Interviewer: The target is GvpO, a gas vesicle synthesis protein from Eubacteriales, and the site spans a helix and a neighbouring strand. The target sequence is: MNIIEVVSTVEKFFSDVLKRPGVIVGILRDQDLWKVQIEVAEEVEYMRKRAQDDLLAMYEVTVNNDLEILAFERKYLRERDSTDIGKT

The starting minibinder, 89 residues long, is: SEFIRFDLEEVLRRIFPDDYRRFVRDFEAFRRKSKSGKISREELLRFLDEIVDALLRRGIDRFSIIIEPARDEDGSFRIRLIVLIEPRQ

Here is the predicted structure of the unmutated complex.
């Protein structure tokens, strides 16, 4: 198994299941587990009233060696800036 | 907090001395392409796969590779790779 398979599994989950395609920003190994960090555009109901559509949420997705997603959690929320990869 | 932070070039010299010459050429090509903003997803993932394989071959099984956009002094975009490695006990 290579990291291309792990990354693709996470990307497909966000794009196809969650309907929230994102940009990979980190790849972590913790012994026998992979953790993939993906940033996605996030709309929070409160921020929508303020026209805040530049928020990015980072999710860390835990994947085992069988390409099963075991968990995912939002690690942070930030404002998009001019150097963000997903802006281009 | 116990992770040691490396710039990628330092990782290549200190941790992968046998692979250093190969990675230097690949790293320089990656840096040039990232400055142009034209590195593809597949090119990035292949380079990351080489780094991960080298780490795992060295018995390093707790690490992070962080992909950050950055700007050079001339204002051009580039992609910076940061490798965090947990020291073994």

How do they meet?

Designer: The binder's second strand pairs with the target backbone from Val25 to Gln31, while its third helix rests against target Ile3, Val7 and Trp34. Every structure and binding outcome here is computed, not measured.

Interviewer: In the binder, what do valine 52 to tryptophan, aspartate 61 to serine and isoleucine 67 to valine do to binding?

Designer: They sharply erode predicted binding, so the starting design stays. Val52 sits against target Ile3 and Trp34, Asp61 pairs with target Gln31, and Ile67 covers target Ile24 and Val25. Tryptophan may be too bulky, but the variant has no reliable placement, and no substitution can be singled out.

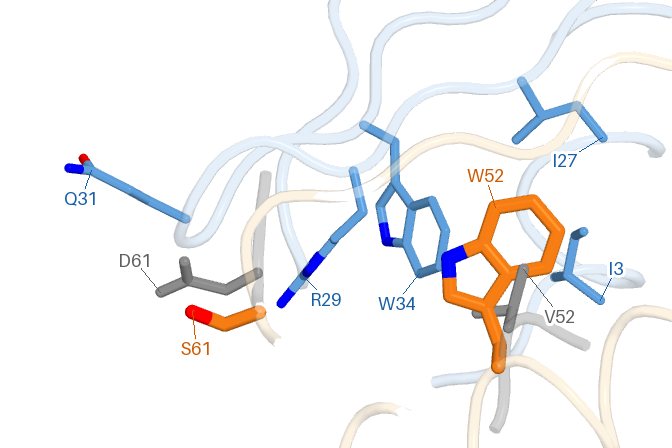
Valine 52 to tryptophan and aspartate 61 to serine near target Ile3, Gln31 and Trp34, with old side chains gray, new ones orange and target residues blue. Here and below, any dashes link polar atoms that lie close in one sampled model; only those that persist from model to model count as bonds in the text.

Interviewer: True or false: arginine 41 to glutamine with leucine 84 to aspartate changes binding very little.

Designer: False; predicted binding improves, and this becomes the current lead. On the third helix, Arg41 forms a salt bridge with target Glu11 and a hydrogen bond to target Ser8, whereas Gln41 simply hydrogen-bonds to Glu11. Position 84, on the third strand, makes no lasting contact either way. These contacts don't explain the gain.

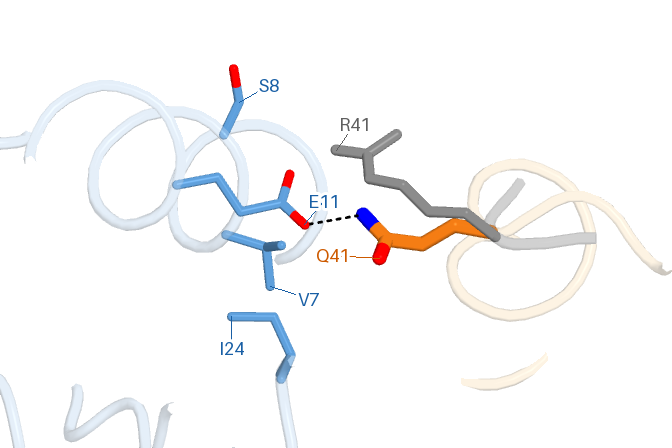
Arginine 41 to glutamine beside target Ser8 and Glu11.

Interviewer: How does the variant with leucine 48 to phenylalanine and phenylalanine 63 to valine compare?

Designer: It is predicted to bind far more weakly, with no dependable pose. Leu48 grazes target Ile3 from the helix, while Phe63 lies against target Arg29 and Trp34 from the strand. Moving bulk from strand to helix may spoil that fit.

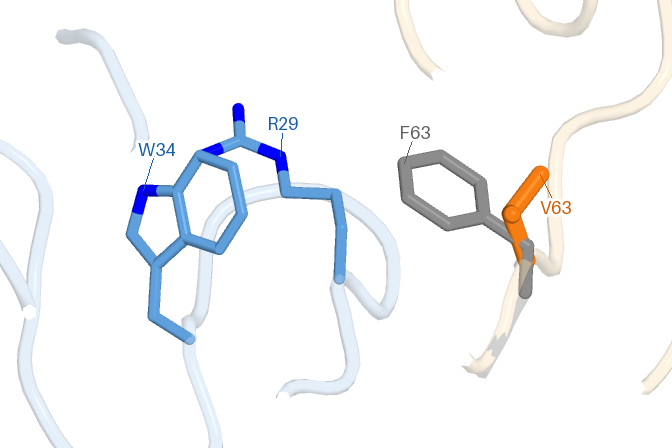
Phenylalanine 63 to valine beside target Arg29 and Trp34.

Interviewer: Briefly, what about aspartate 61 to tyrosine with serine 64 to arginine?

Designer: Modelled binding falls steeply. Loop residue Asp61 meets target Gln31, and Ser64 touches target Leu28. Larger side chains might crowd the strand pairing, though their contacts can't be assigned.

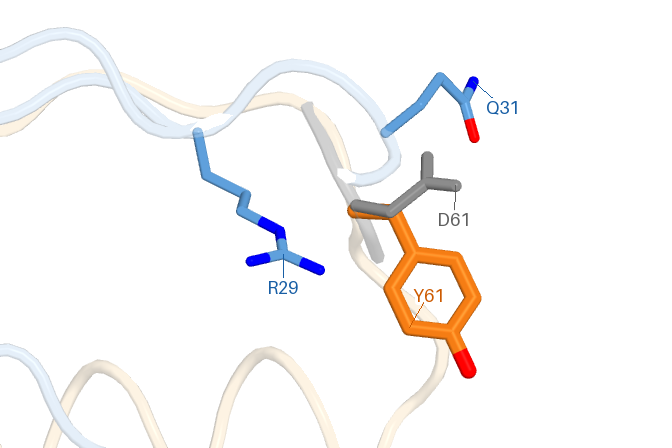
Aspartate 61 to tyrosine near target Arg29 and Gln31.

Interviewer: True or false: leucine 45 to isoleucine with arginine 71 to tyrosine makes little difference.

Designer: True, by prediction, so the current lead stays. Ile45 keeps leucine's hydrophobic contacts with target Ile4 and Val7 and adds Ile3. Tyr71 gives up only arginine's faint touch on target Ile85.

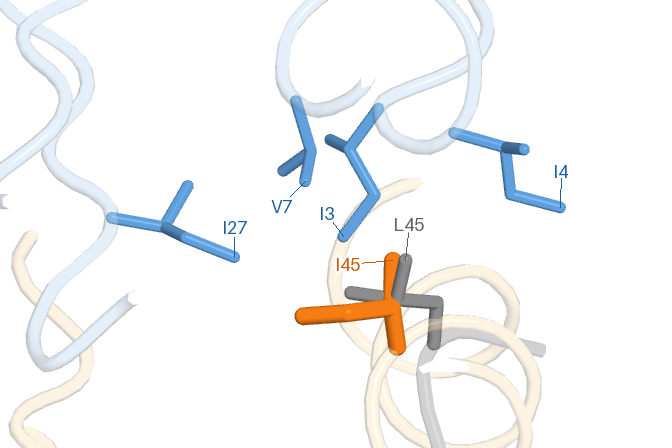
Leucine 45 to isoleucine beside target Ile3, Ile4 and Val7.

Interviewer: Describe binding with leucine 45 to phenylalanine and aspartate 49 to tyrosine.

Designer: It is expected to be much weaker, and the placement is uncertain. Leu45 lies against the target helix, and Asp49 hydrogen-bonds to the backbone of target Ile3. A carboxylate suits the exposed amides at the start of a helix, so two aromatic rings may both remove that bond and crowd the surface.

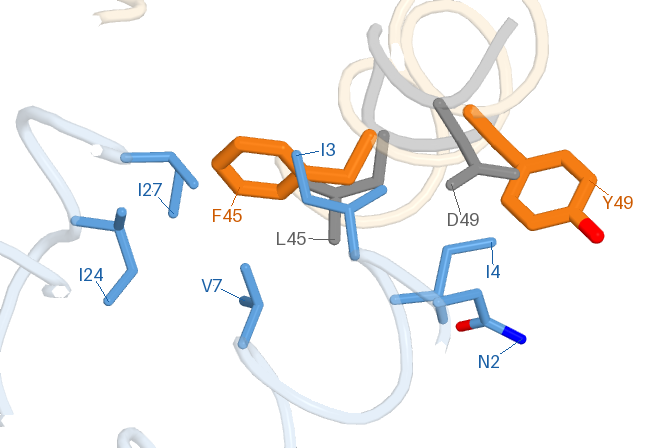
Leucine 45 to phenylalanine and aspartate 49 to tyrosine near target Ile3, Ile4 and Val7.

Interviewer: How do leucine 48 to proline and isoleucine 65 to leucine change binding?

Designer: They erode predicted binding. Position 48 still grazes target Ile3, and position 65 keeps its backbone bond to target Ile27. Binder Glu42 and Pro69 gain contacts with target Ile4 and Ile85 respectively, while Phe63 loses target Trp34. Proline may strain the third helix, but its effect isn't isolated.

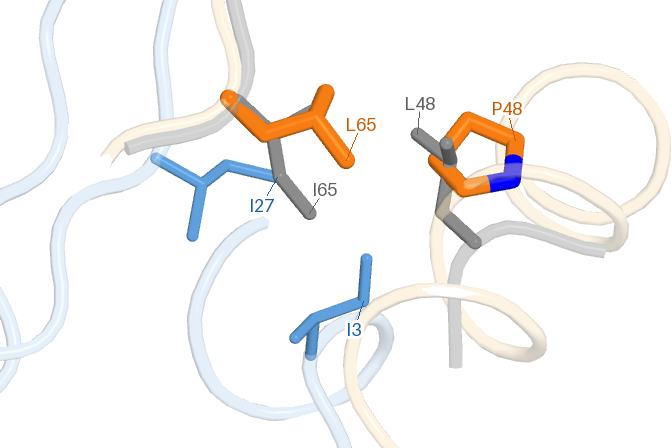
Leucine 48 to proline and isoleucine 65 to leucine near target Ile3 and Ile27.

Interviewer: True or false: leucine 45 to alanine, arginine 62 to lysine and phenylalanine 63 to threonine together matter little.

Designer: False; computed binding deteriorates greatly, leaving no trustworthy pose. Alanine and threonine offer less surface where Leu45 meets target Val7 and Phe63 meets target Arg29. Lysine may also fail to reproduce Arg62's salt bridge with target Asp30.

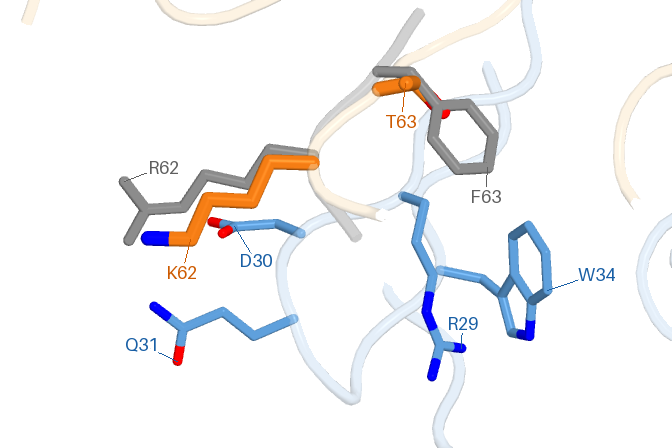
Arginine 62 to lysine and phenylalanine 63 to threonine, overlaid on the earlier design's pose, near target Arg29, Asp30 and Trp34.

Interviewer: How does the variant with valine 24 to methionine and glutamine 89 to asparagine bind?

Designer: About as well as the current lead in the prediction, so it isn't kept. Neither position, in the second helix or at the chain's end, holds the target before or after. Binder Phe63 again loses target Trp34, suggesting that contact is dispensable.

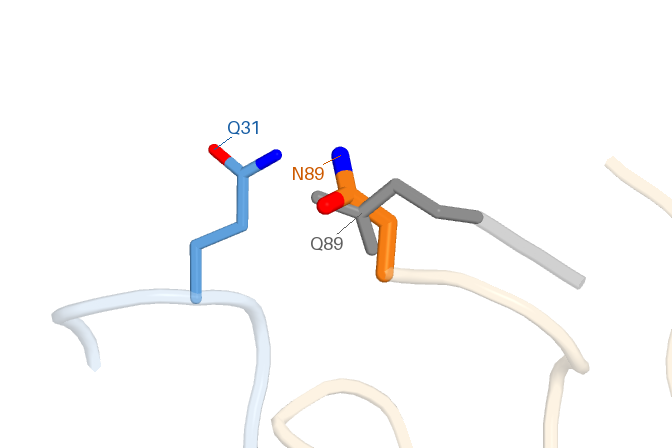
Glutamine 89 to asparagine, shown with target Gln31.

Interviewer: What is the effect of aspartate 49 to phenylalanine with phenylalanine 63 to aspartate?

Designer: A large loss of predicted binding, with no clear placement. Phenylalanine's side chain cannot supply Asp49's hydrogen bond to target Ile3, and aspartate lacks the ring that lies along target Arg29. Either could be responsible.

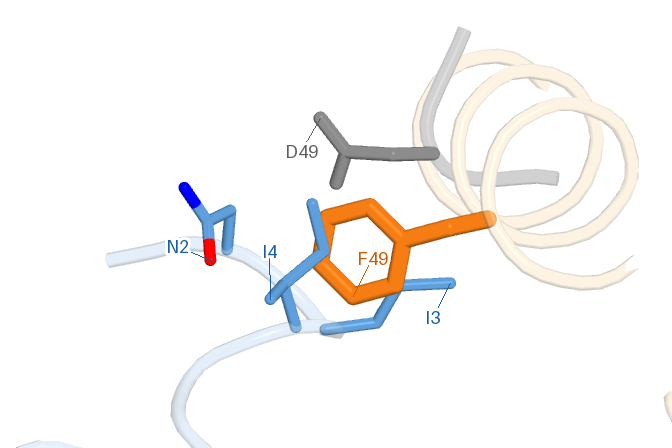
Aspartate 49 to phenylalanine, overlaid on the earlier design's pose, near target Asn2, Ile3 and Ile4.

Interviewer: True or false: isoleucine 39 to leucine, isoleucine 66 to tyrosine and glutamate 68 to arginine hardly alter binding.

Designer: False; modelled binding improves, and all three enter the current lead. Arg68 donates a hydrogen bond to the backbone of target Val25, where glutamate has no stable contact. Tyr66 brushes target Val25, Gly26 and Gln37, as isoleucine does, and also reaches Leu28. Loop position 39 stays off the interface, and Phe63 loses target Trp34. The two strand substitutions plausibly explain the gain, though neither is tested alone.

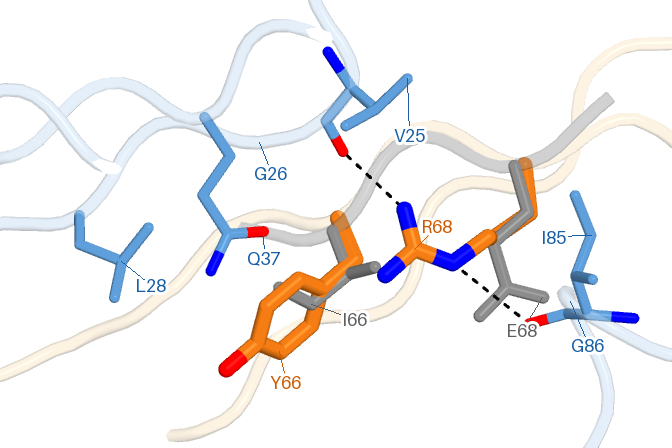
Isoleucine 66 to tyrosine and glutamate 68 to arginine near target Val25, Leu28 and Gln37.

Interviewer: Describe the variant with leucine 8 to methionine and serine 64 to alanine.

Designer: It is predicted to bind more tightly and becomes the current lead. Position 8, in the first helix, engages the target in neither form. Ala64 touches target Leu28 just as serine does. A methyl group may suit that leucine better than a hydroxyl, but Met8 could contribute indirectly.

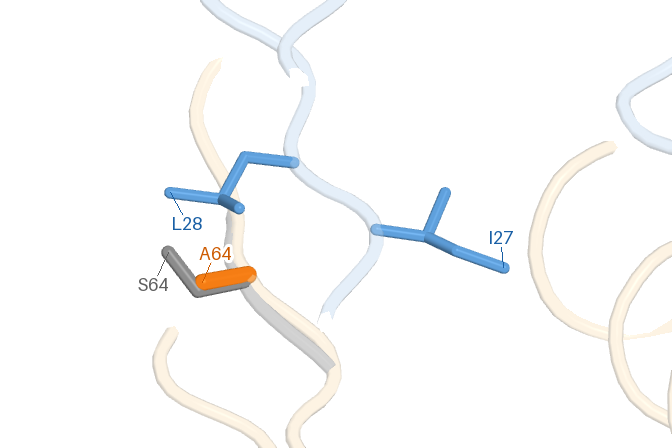
Serine 64 to alanine beside target Ile27 and Leu28.

Interviewer: What do arginine 14 to glutamate and arginine 46 to glutamate do?

Designer: They leave predicted binding about as it is and aren't carried forward. Position 14 has no steady target partner, and position 46 only skims target Ile4 with either charge, which may explain the tolerance.

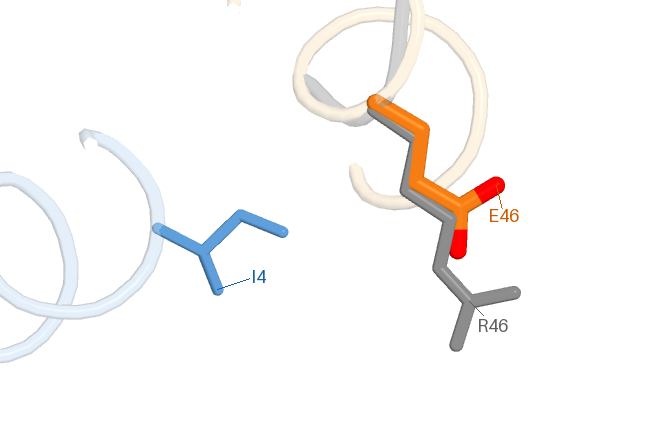
Arginine 46 to glutamate near target Ile4.

Interviewer: True or false: leucine 48 to valine with arginine 62 to glutamate changes little.

Designer: False; computed binding deteriorates. Val48 rests on target Ile3, where leucine grazes both Ile3 and Ile27. Glu62 hydrogen-bonds to target Gln31, but replaces the salt bridge to target Asp30 with two neighbouring negative charges. That repulsion is a likely contributor.

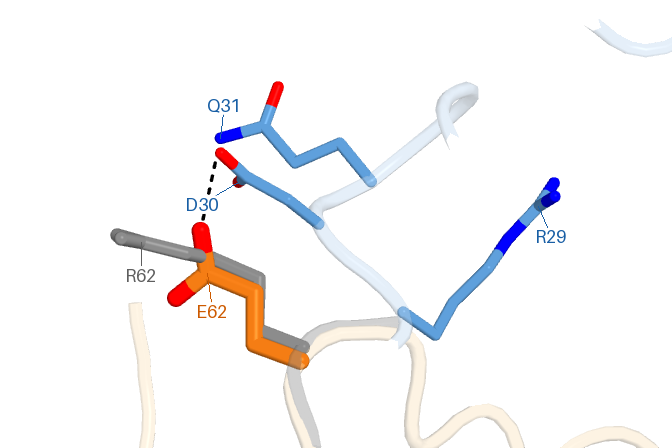
Arginine 62 to glutamate beside target Asp30 and Gln31.

Interviewer: How does binding compare with valine 24 to isoleucine, leucine 48 to isoleucine and arginine 57 to alanine?

Designer: It is expected to roughly match the current lead, which stays. Ile48 meets target Ile3 and Ile27 more fully than leucine, without evident benefit. Helical positions 24 and 57 remain outside the interface.

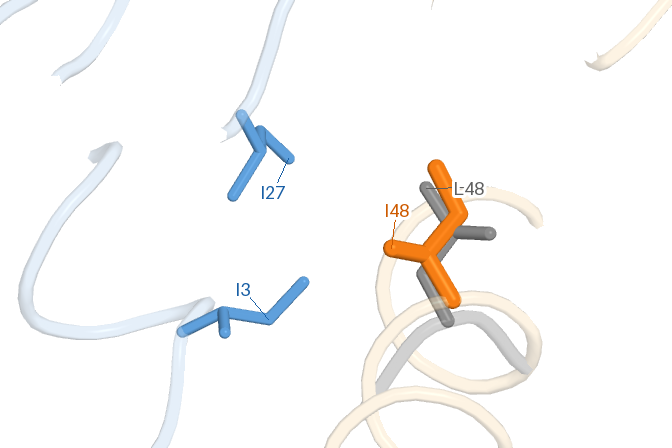
Leucine 48 to isoleucine beside target Ile3 and Ile27.

Interviewer: Explain the effect of aspartate 49 to glutamate, arginine 62 to lysine and tyrosine 66 to glutamate.

Designer: They severely erode predicted binding. Glu49 hydrogen-bonds to target Asn2 instead of the Ile3 backbone. Lys62 touches target Asp30 and Gln31 without the salt bridge. Tyr66 rests on target Gln37 in the current lead, whereas Glu66 merely brushes target Val25, and Arg68 loses its bond to that valine. Keeping the charge at 49 and 62 evidently doesn't guarantee the geometry.

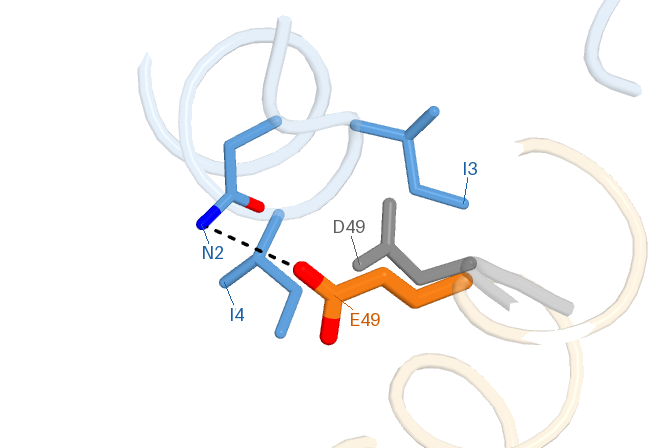
Aspartate 49 to glutamate near target Asn2, Ile3 and Ile4.

Interviewer: Which design comes out best overall?

Designer: The one combining Met8, Leu39, Gln41, Ala64, Tyr66, Arg68 and Asp84. It is predicted to bind far better than the start, with a confidently modelled interface. Its sequence is: SEFIRFDMEEVLRRIFPDDYRRFVRDFEAFRRKSKSGKLSQEELLRFLDEIVDALLRRGIDRFAIYIRPARDEDGSFRIRLIVDIEPRQ

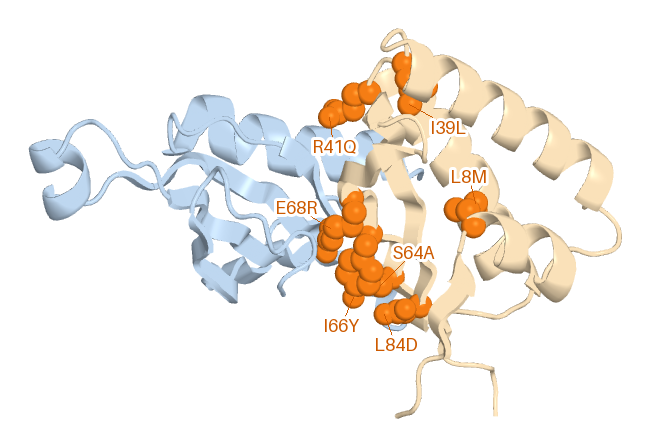
The final complex, with the target pale blue, the binder pale orange and side chains that differ from the start as orange spheres.

Interviewer: So what does this target want from a binder?

Designer: The predictions favor backbone pairing from binder positions 61, 63, 65 and 67 to target Gln31, Arg29, Ile27 and Val25. Along that strand, they favor arginine at 62 for target Asp30, phenylalanine at 63 for Arg29, a small side chain at 64 for Leu28, tyrosine at 66 for Gln37, and arginine at 68 for the Val25 backbone.

On the binder's helix, they favor glutamine at 41 for target Glu11, aspartate at 49 for the target Ile3 backbone, and medium aliphatic side chains at 45, 48 and 52. They disfavor aromatics at 45, 48, 49 and 52, proline at 48, bulk at 61 and 64, and replacing Arg62 or Phe63. Because every variant combines substitutions, each single-position preference remains an inference.